The site on this target, the Ltp-like HTH region domain of a putative host cell surface-exposed lipoprotein, posed a problem of mixed chemistry. Methionines and tyrosines lay beside aspartates, glutamines and exposed loop backbone, so a binder had to cover greasy side chains without stranding their polar neighbours. All structures and effects on binding described here were computed by a predictive model, not measured.

Target sequence: MAMKKKAIITLVSVATLATAVLPEATSIINSQPTIVYASTTTQKSAIRSAKNYAKMMHMSKQAIIDQLSSDMGDKFSEEDAQYAVDHIKVNYNKNALKSAKTYSKTMHMSKQGIYDQLIADTGDRFTEEEAQYAIDKLKADYNENALKAAKSYQKTMAMSPDAIFEQLISSAGDKFTESEAQYAVDNLDK

Starting binder, a 90-residue minibinder: MERVKRQLEEGLEKALELAREAYKNDLGKKQTVANKLVKFYAAAIEYIEDNDLDEEQLQFVLRMAFSLMVVALPRSAQAEFDRAAREIMR

Computed backbone of the complex, before any changes:
């Protein structure tokens, strides 16, 4: 099944919106950085980028490698990308926890939903050990997360409490426990 | 600086809307992509708020966030984005 064209256009629109805060974004894309300044500094440049991704964006080791070696990203060789991550000191457990905090606070995700996002090949690409560390350390109120998600479904999509309950527990969707989903629907505005 | 933060917050809200729609329609891979966009917007905003950046540093953070968002897109969307950008520049 092909991804719908509307869904692809929507994703591109969100990424394009990010370019609105960078007047030179189009110039950057078009010029495709003439960043190959000196071959003797390529490994140093890759290391500097890897450090920034890890510290500023809380990325996993594999996600940093992917970004560094991507044709649409930094275009380092896979060898130089691997070299860079081997030569930085990063606490990837802490990065996984910071990512989990964002997903809980900003998106009100379930425990299982956060775990699955952290390890997914199309997601954050943390190891299972790093994701488990994050879940174990995260201080989140998953009942409250479920309630906030339920309020969003009710207000923005006009869903009934019964439909909201089913959406919250969906293994393809929000992945809340039945207890959390029940708490959520019990505490919706009456 | 406040203008840039406001634009990033608008981007975050759009990414959140995309994520909510993906969850409602059970669009698995779109879910993980939308979630990454939310994460990158949120991380950029947090970094700008936690640090006293000059203009060059701000531009660097924004370019980094943009690059991460482009790479996060599915490959089919990357090609479409690249094609559209080239047409605009021609």
């Amino acid at each position: 099944m092909a991804m719908k064209k509307k869904a692809i256009i929507t994703l591109v629109s969100v990424a394009t919106l990010a370019t609105a805060v960078l007047p030179e974004a189009t110039s950057i894309i078009n010029s495709q950085p003439t960043i190959v300044y000196a071959s003797t500094t390529t490994q140093k440049s890759a290391i500097r980028s890897a450090k920034n991704y890890a510290k500023m964006m809380h990325m996993s080791k594999q996600a940093i490698i992917d970004q560094l070696s991507s044709d649409m990203g930094d275009k380092f060789s896979e060898e130089d990308a691997q070299y860079a991550v081997d030569h930085i000191k990063v606490n990837y457990n802490k990065n996984a926890l910071k990512s989990a905090k964002t997903y809980s606070k900003t998106m009100h995700m379930s425990k299982q939903g956060i775990y699955d996002q952290l390890i997914a090949d199309t997601g954050d690409r943390f190891t299972e050990e790093e994701a488990q560390y994050a879940i174990d350390k995260l201080k989140a109120d998953y009942n409250e997360n479920a309630l906030k998600a339920a309020k969003s479904y009710q207000k923005t999509m006009a869903m009934s409490p019964d439909a909201i309950f089913e959406q919250l527990i969906s293994s393809a969707g929000d992945k809340f426990t039945e207890s959390e989903a029940q708490y959520a629907v019990d505490n919706l505005d009456k | 600086m406040e203008r840039v933060k406001r634009q990033l917050e608008e981007g975050l809200e759009k990414a959140l809307e995309l994520a909510r729609e993906a969850y409602k329609n059970d669009l698995g891979k779109k879910q993980t992509v939308a979630n990454k966009l939310v994460k990158f917007y949120a991380a950029a905003i947090e970094y700008i708020e936690d640090n006293d950046l000059d203009e060059e540093q701000l531009q660097f953070v924004l370019r980094m966030a943009f690059s991460l968002m482009v790479v996060a897109l599915p490959r089919s969307a990357q090609a479409e984005f690249d094609r559209a950008a080239r047409e605009i520049m021609r």

The binder had four helices, with helices 2 and 3 lying against the site. Each round mutated the parent sequence, meaning the best binder up to that point.

## Round 1: L58K, F66L, A79E

In binder helix 3, F66 lay against target A18, T19 and L22. Neither L58 in the same helix nor A79 in helix 4 had a lasting contact. Predicted affinity was higher, and this variant became the parent sequence. L66 kept only target L22, while K58 and E79 formed no stable contacts. The contacts do not explain the gain, though the new charges may have suited exposed positions.

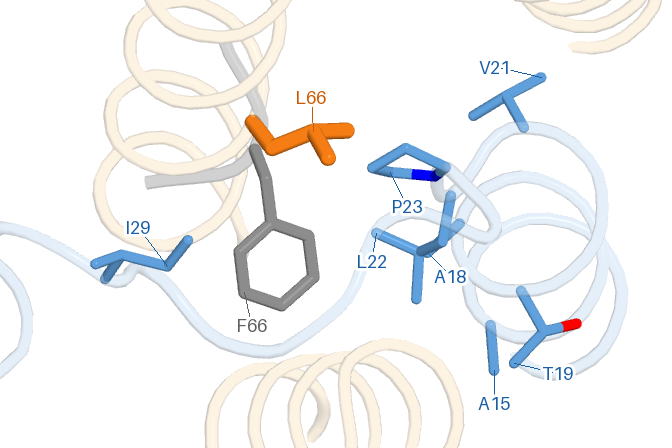
F66L near target A18, T19 and L22, with the old side chain gray, the new one orange and target residues blue. Here and below, any dashes link polar atoms that lie close in one sampled model; only those that persist from model to model count as bonds in the text.

## Round 2: K24R, F40Y

The binder's loop residue K24 rested on target M157 and M159, and F40 in helix 2 on target M57 and M59. Predicted affinity was essentially unchanged, so the parent sequence stayed. In a shifted pose, R24 retained M157 and Y40 kept both its methionines. Preserving the charge at one position and the ring at the other probably preserved most of their function.

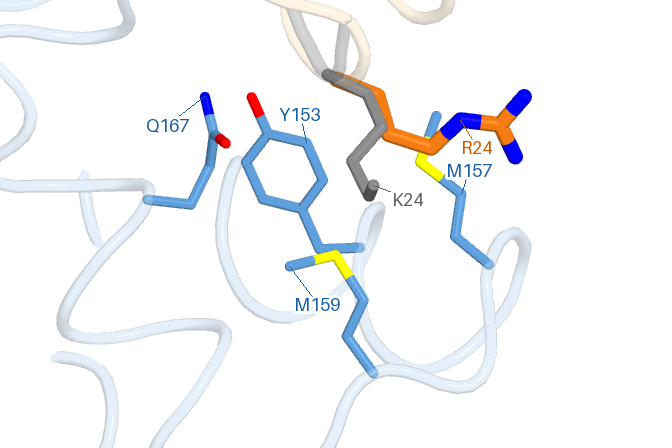
K24R with target Y153, M157, M159 and Q167.

## Round 3: Q31H, R63F, S76L

Q31, in binder helix 2, hydrogen-bonded to the backbone of target A172. R63 in helix 3 had no steady partner, and loop residue S76 grazed target L11. The variant had much lower predicted affinity and was dropped. The pose moved, H31 lost the hydrogen bond, F63 only brushed target I35, and L76 held nothing. Giving up a polar contact while leaving hydrophobic groups largely unpartnered was a plausible cost.

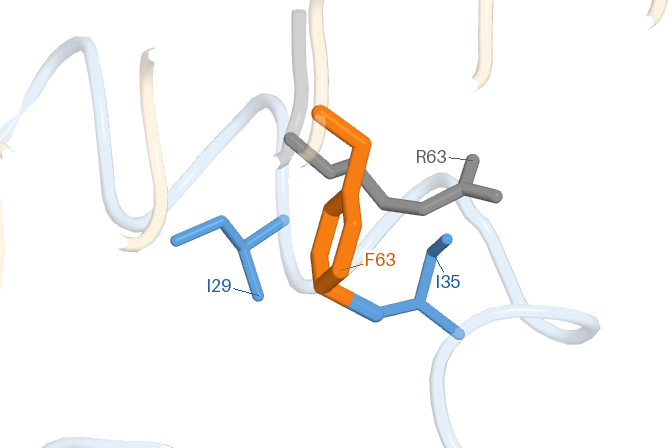
R63F with target I29 and I35, the old binder overlaid on the new pose.

## Round 4: G11T, D26N, E46H

G11 in binder helix 1 skimmed target L17 and V21, loop residue D26 sat against target A172, and E46 in helix 2 just reached target H58. Predicted affinity held level, and the mutations were not kept. With the pose adjusted, N26 stayed on A172 and hydrogen-bonded to target Q167, while T11 and H46 lacked stable contacts. The added bond may have been worth little more than the water it replaced.

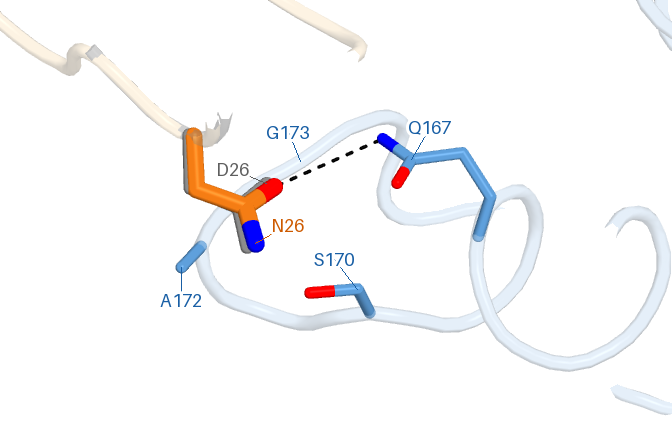
D26N with target Q167, S170, A172 and G173.

## Round 5: F40Y, Q59R, I88F

Binder F40 covered target M57 and M59, Q59 in helix 3 had no regular partner, and I88 in helix 4 leaned on target L22. Together the mutations gave higher predicted affinity, and all were carried forward. The pose shifted, leaving Y40 on M59, R59 on target I29, and F88 across target P23, E24 and A25. Binder K14 also bonded to the L22 backbone. Since F40Y had accompanied no gain in round 2, the larger side chains at 59 and 88 were likelier contributors, though neither was isolated.

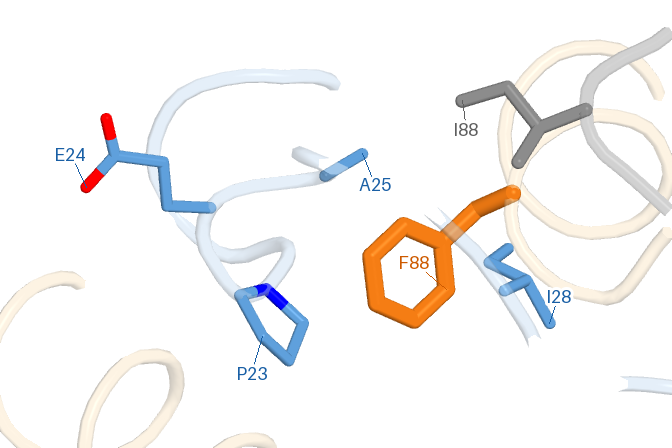
I88F with target P23, E24, A25 and I28, the old binder overlaid on the new pose.

## Round 6: K29M, A77V, R90M

K29, in binder helix 2, lay on target T122. Loop residue A77 touched target V14, and the terminal R90 grazed target I28 and N30. Predicted affinity came out lower, leaving the parent sequence in place. None of the new side chains held a contact, and as the pose moved, binder Q7 and K14 let go of the target's N-terminal stretch. Replacing two charges with unpartnered methionines may have hurt.

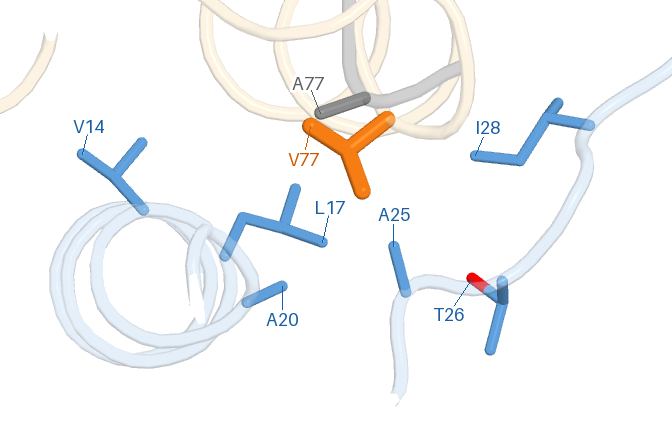
A77V with target V14, L17, A20, A25, T26 and I28.

## Round 7: R3L, Y47L

In binder helix 1, R3 lightly touched target T26, S27 and I28, while Y47 in helix 2 packed against target M56. The pair was rejected, with far lower predicted affinity. In the altered pose L3 had no steady contact, and L47 scarcely reached M56 and M57. Methionine packs favorably against aromatic rings, which a shorter leucine may not have replaced, but R3L could also have contributed.

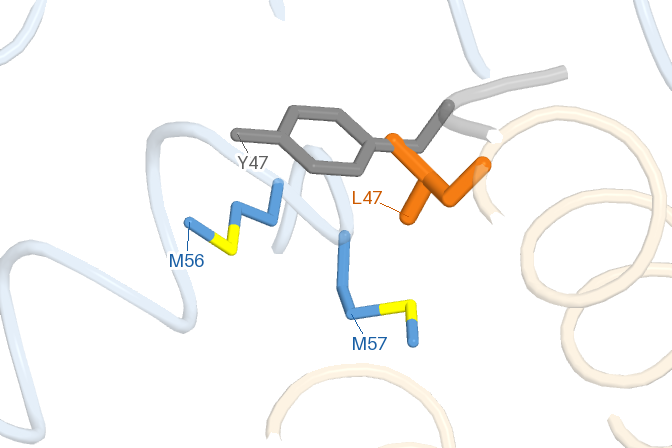
Y47L with target M56 and M57, the old binder overlaid on the new pose.

## Round 8: A15L, K36R, A65S

K36, in binder helix 2, hydrogen-bonded to the backbone of target T122 and G123. A15 in helix 1 and A65 in helix 3 made glancing contact with target V21 and M57, respectively. No appreciable change in predicted affinity followed, and the parent sequence stood. R36 still bonded to G123, S65 still grazed M57, and L15 had no partner. Arginine, also a positively charged donor, apparently served this loop adequately. The N-terminal contacts of binder Q7 and K14 vanished again, this time without evident cost.

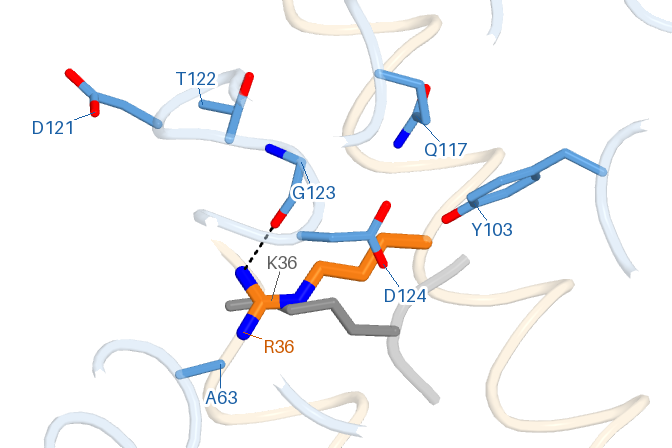
K36R with target residues including Q117, T122, G123 and D124.

## Round 9: R3L, Q31K, Y47T

Binder R3 bordered target T26 to I28, Q31 bonded to the target's A172 backbone, and Y47 covered target M56. Predicted affinity was much lower, and nothing was retained. Although the pose shifted, K31 kept the backbone bond and T47 still touched M56, while L3 made no stable contact. Threonine probably covered the methionine less well than a ring, but this round shared R3L with round 7, so the causes remained entangled.

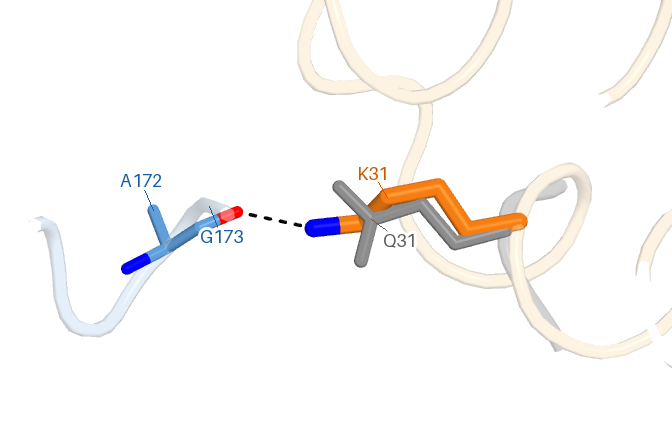
Q31K with target A172 and G173.

## Round 10: K39I, E80Y, M89V

K39, in binder helix 2, formed a salt bridge with target D124, hydrogen-bonded to S99 and the H58 backbone, and lay along Y103. In helix 4, E80 had no steady partner and M89 brushed target I28 and N30. This combination had far lower predicted affinity and was discarded. In the shifted pose I39 packed against target S99, T102 and Y103, while Y80 and V89 held nothing. Isoleucine could mimic lysine's hydrocarbon stem but not its charged tip, making the lost polar network the likeliest cause.

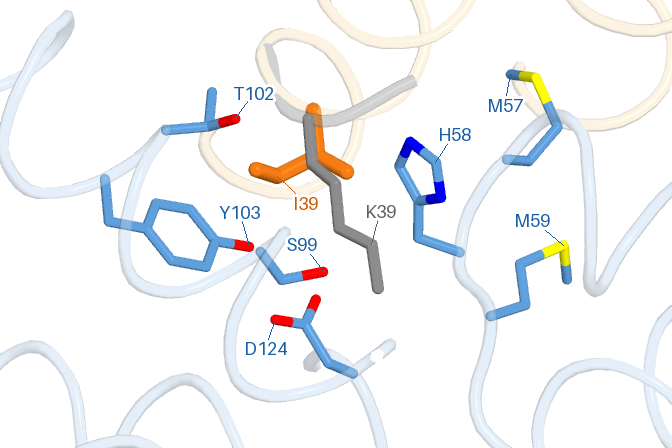
K39I with target residues including H58, S99, Y103 and D124.

## Round 11: E56D, L73M

E56 in binder helix 3 had no lasting contact, and loop residue L73 rested on target L17. Predicted affinity stayed about the same, as did the parent sequence. Neither D56 nor M73 engaged the target steadily, and binder R20 lost a hydrogen bond to target Y153. These outlying contacts seemed to matter little.

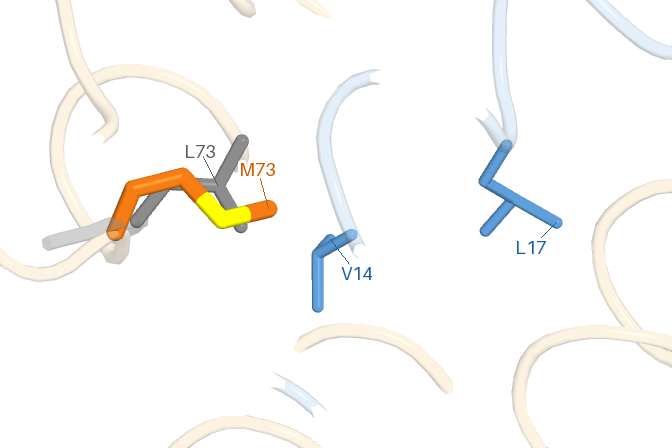
L73M with target V14 and L17.

## Round 12: A15F, D26S, Q31V

Binder A15 grazed target V21, while D26 packed against target A172 and Q31 bonded to its backbone. The result was much lower predicted affinity, and the variant was set aside. The pose moved, with F15 finding target T16, S26 barely reaching A172, and V31 skimming target Q117. Valine cannot donate a side-chain hydrogen bond and favors helices less than glutamine. Yet K31 had kept that bond in another large decline, so its loss could not explain every result here.

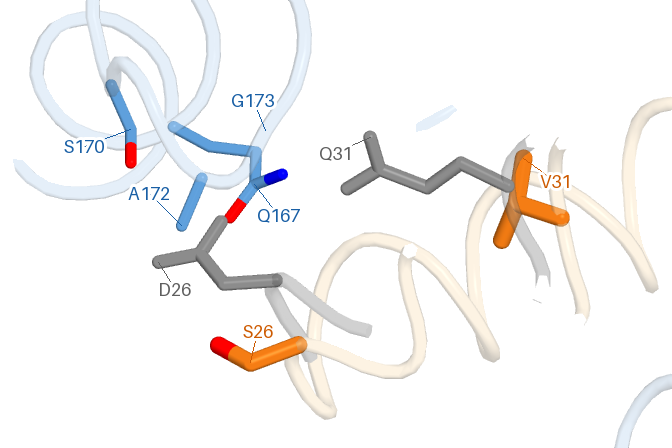
D26S and Q31V with target Q167, S170, A172 and G173.

## Round 13: Q7M, K29H, A44D

Q7 in binder helix 1 touched target P23. In helix 2, K29 lay on target T122 and A44 just reached target M57. Predicted affinity was comparable to that of the parent sequence, which was kept. After a shift in pose, M7 had no partner, H29 maintained the T122 contact, and D44 packed against M57. Position 29 evidently did not require lysine, and the aspartate may have been tolerated because its charge could still reach solvent.

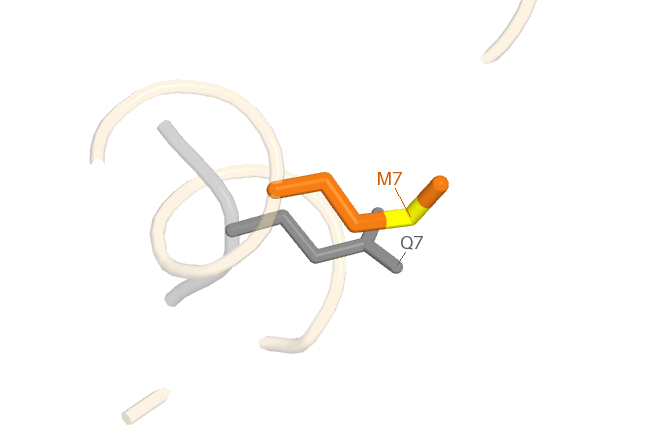
Q7M, with the old binder overlaid on the new pose and no target residue near enough to draw.

## Round 14: V38E, A77V

V38, in binder helix 2, sat against target T106 and M107, and loop residue A77 against target V14. With higher predicted affinity, this variant became the parent sequence. The pose shifted: E38 kept M107, V77 had no steady contact, and binder K39 added packing on target T102. Glutamate favors helices more than valine and can lay its stem on methionine with its charge exposed. A77V had featured in the decline of round 6, which pointed toward V38E without proving it responsible.

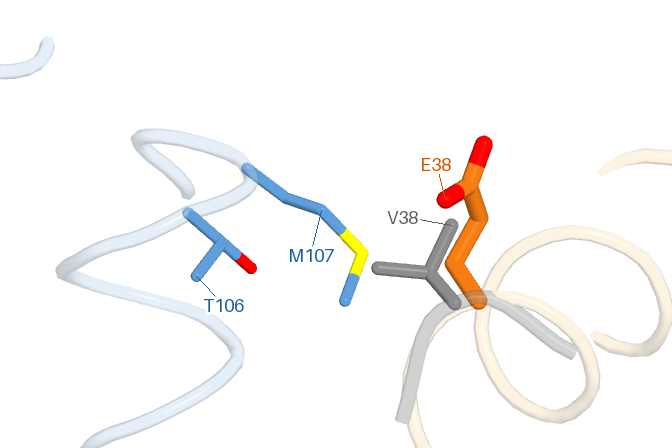
V38E with target T106 and M107.

## Round 15: T32Y, Y40L, L68V

In binder helix 2, T32 touched target T122 and bonded through its backbone to Q117, while Y40 lay on target M59. L68 in helix 3 nestled among target Y53, M57, M59 and Q67. Predicted affinity hardly moved, so the mutations were not adopted. Y32 preserved the old contacts and spread onto target D116 and A120. L40 switched to M57, which V68 no longer reached. Broader coverage at 32 may have offset thinner packing elsewhere.

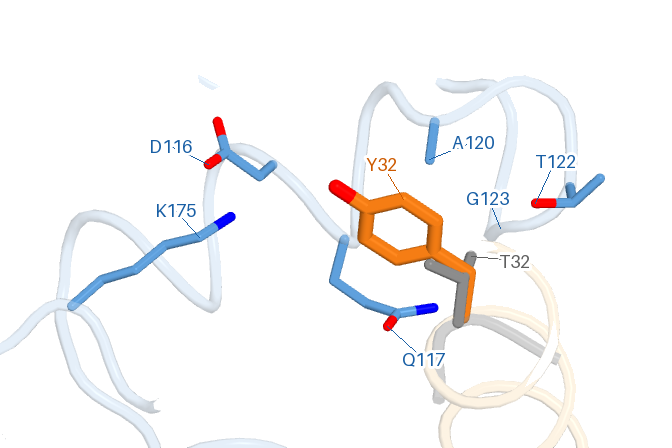
T32Y with target residues including D116, Q117, A120 and T122.

## Round 16: K29R, Y40K, Y47D

Along binder helix 2, K29 contacted target T122, Y40 target M59, and Y47 target M56. Predicted affinity was far lower, and the parent sequence remained. The binder took up a different pose, with R29 on target A172, K40 grazing M107 and M109, and D47 on T106. Putting charges in place of both rings probably made the methionine patch too costly to bury.

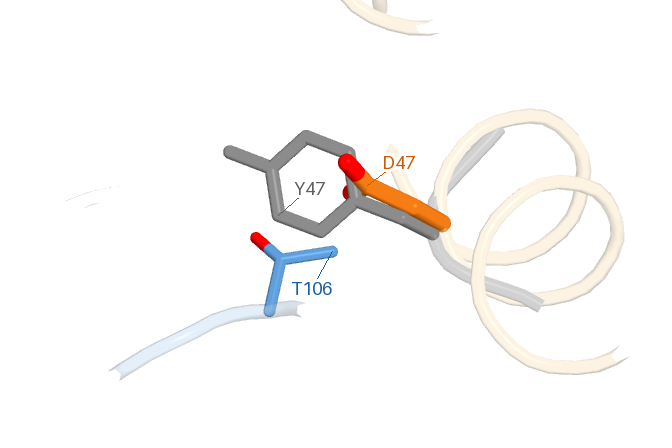
Y47D with target T106, the old binder overlaid on the new pose.

## The resulting design

The best design came from round 14 and carried V38E, F40Y, L58K, Q59R, F66L, A77V, A79E and I88F. Its modelled interface was confident, and its predicted affinity was much higher than at the start.

Final sequence: MERVKRQLEEGLEKALELAREAYKNDLGKKQTVANKLEKYYAAAIEYIEDNDLDEEQKRFVLRMALSLMVVALPRSVQEEFDRAAREFMR

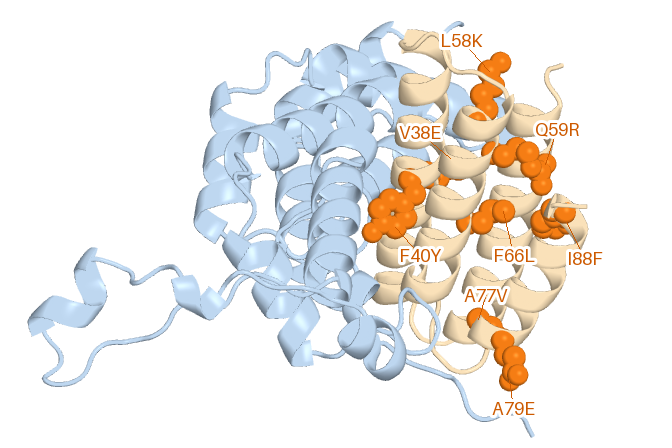
The whole final complex, with the target pale blue, the binder pale orange and side chains changed from the start as orange spheres.

## What the target wants

The predictions favored hydrophobic cover for target Y53, M56, M57 and M59, supplied by binder Y40, A43, Y47, F60, M64 and L68. Position 40 tolerated phenylalanine, tyrosine or leucine. Every variant without Y47 had much lower predicted affinity, although each carried other mutations. Binder V70, Q78, E79 and D82 surrounded target M72.

Beside this patch, the models favored polar partners: lysine at binder 39 for target D124 and S99, and lysine or arginine at 36 for the backbone around G123. Binder N35 and the backbone of position 32 bonded to target Q117, S67 to target Q67, and R75 paired with target D71. Glutamate suited position 38, next to target M107.

The predictions argued against a hydrophobic residue at 39, charges at both 40 and 47, and, less clearly, replacing Q31 or R3. Contacts with the target's N-terminal stretch came and went and were absent from the final interface, so the modelled binding rested chiefly on helices 2 and 3.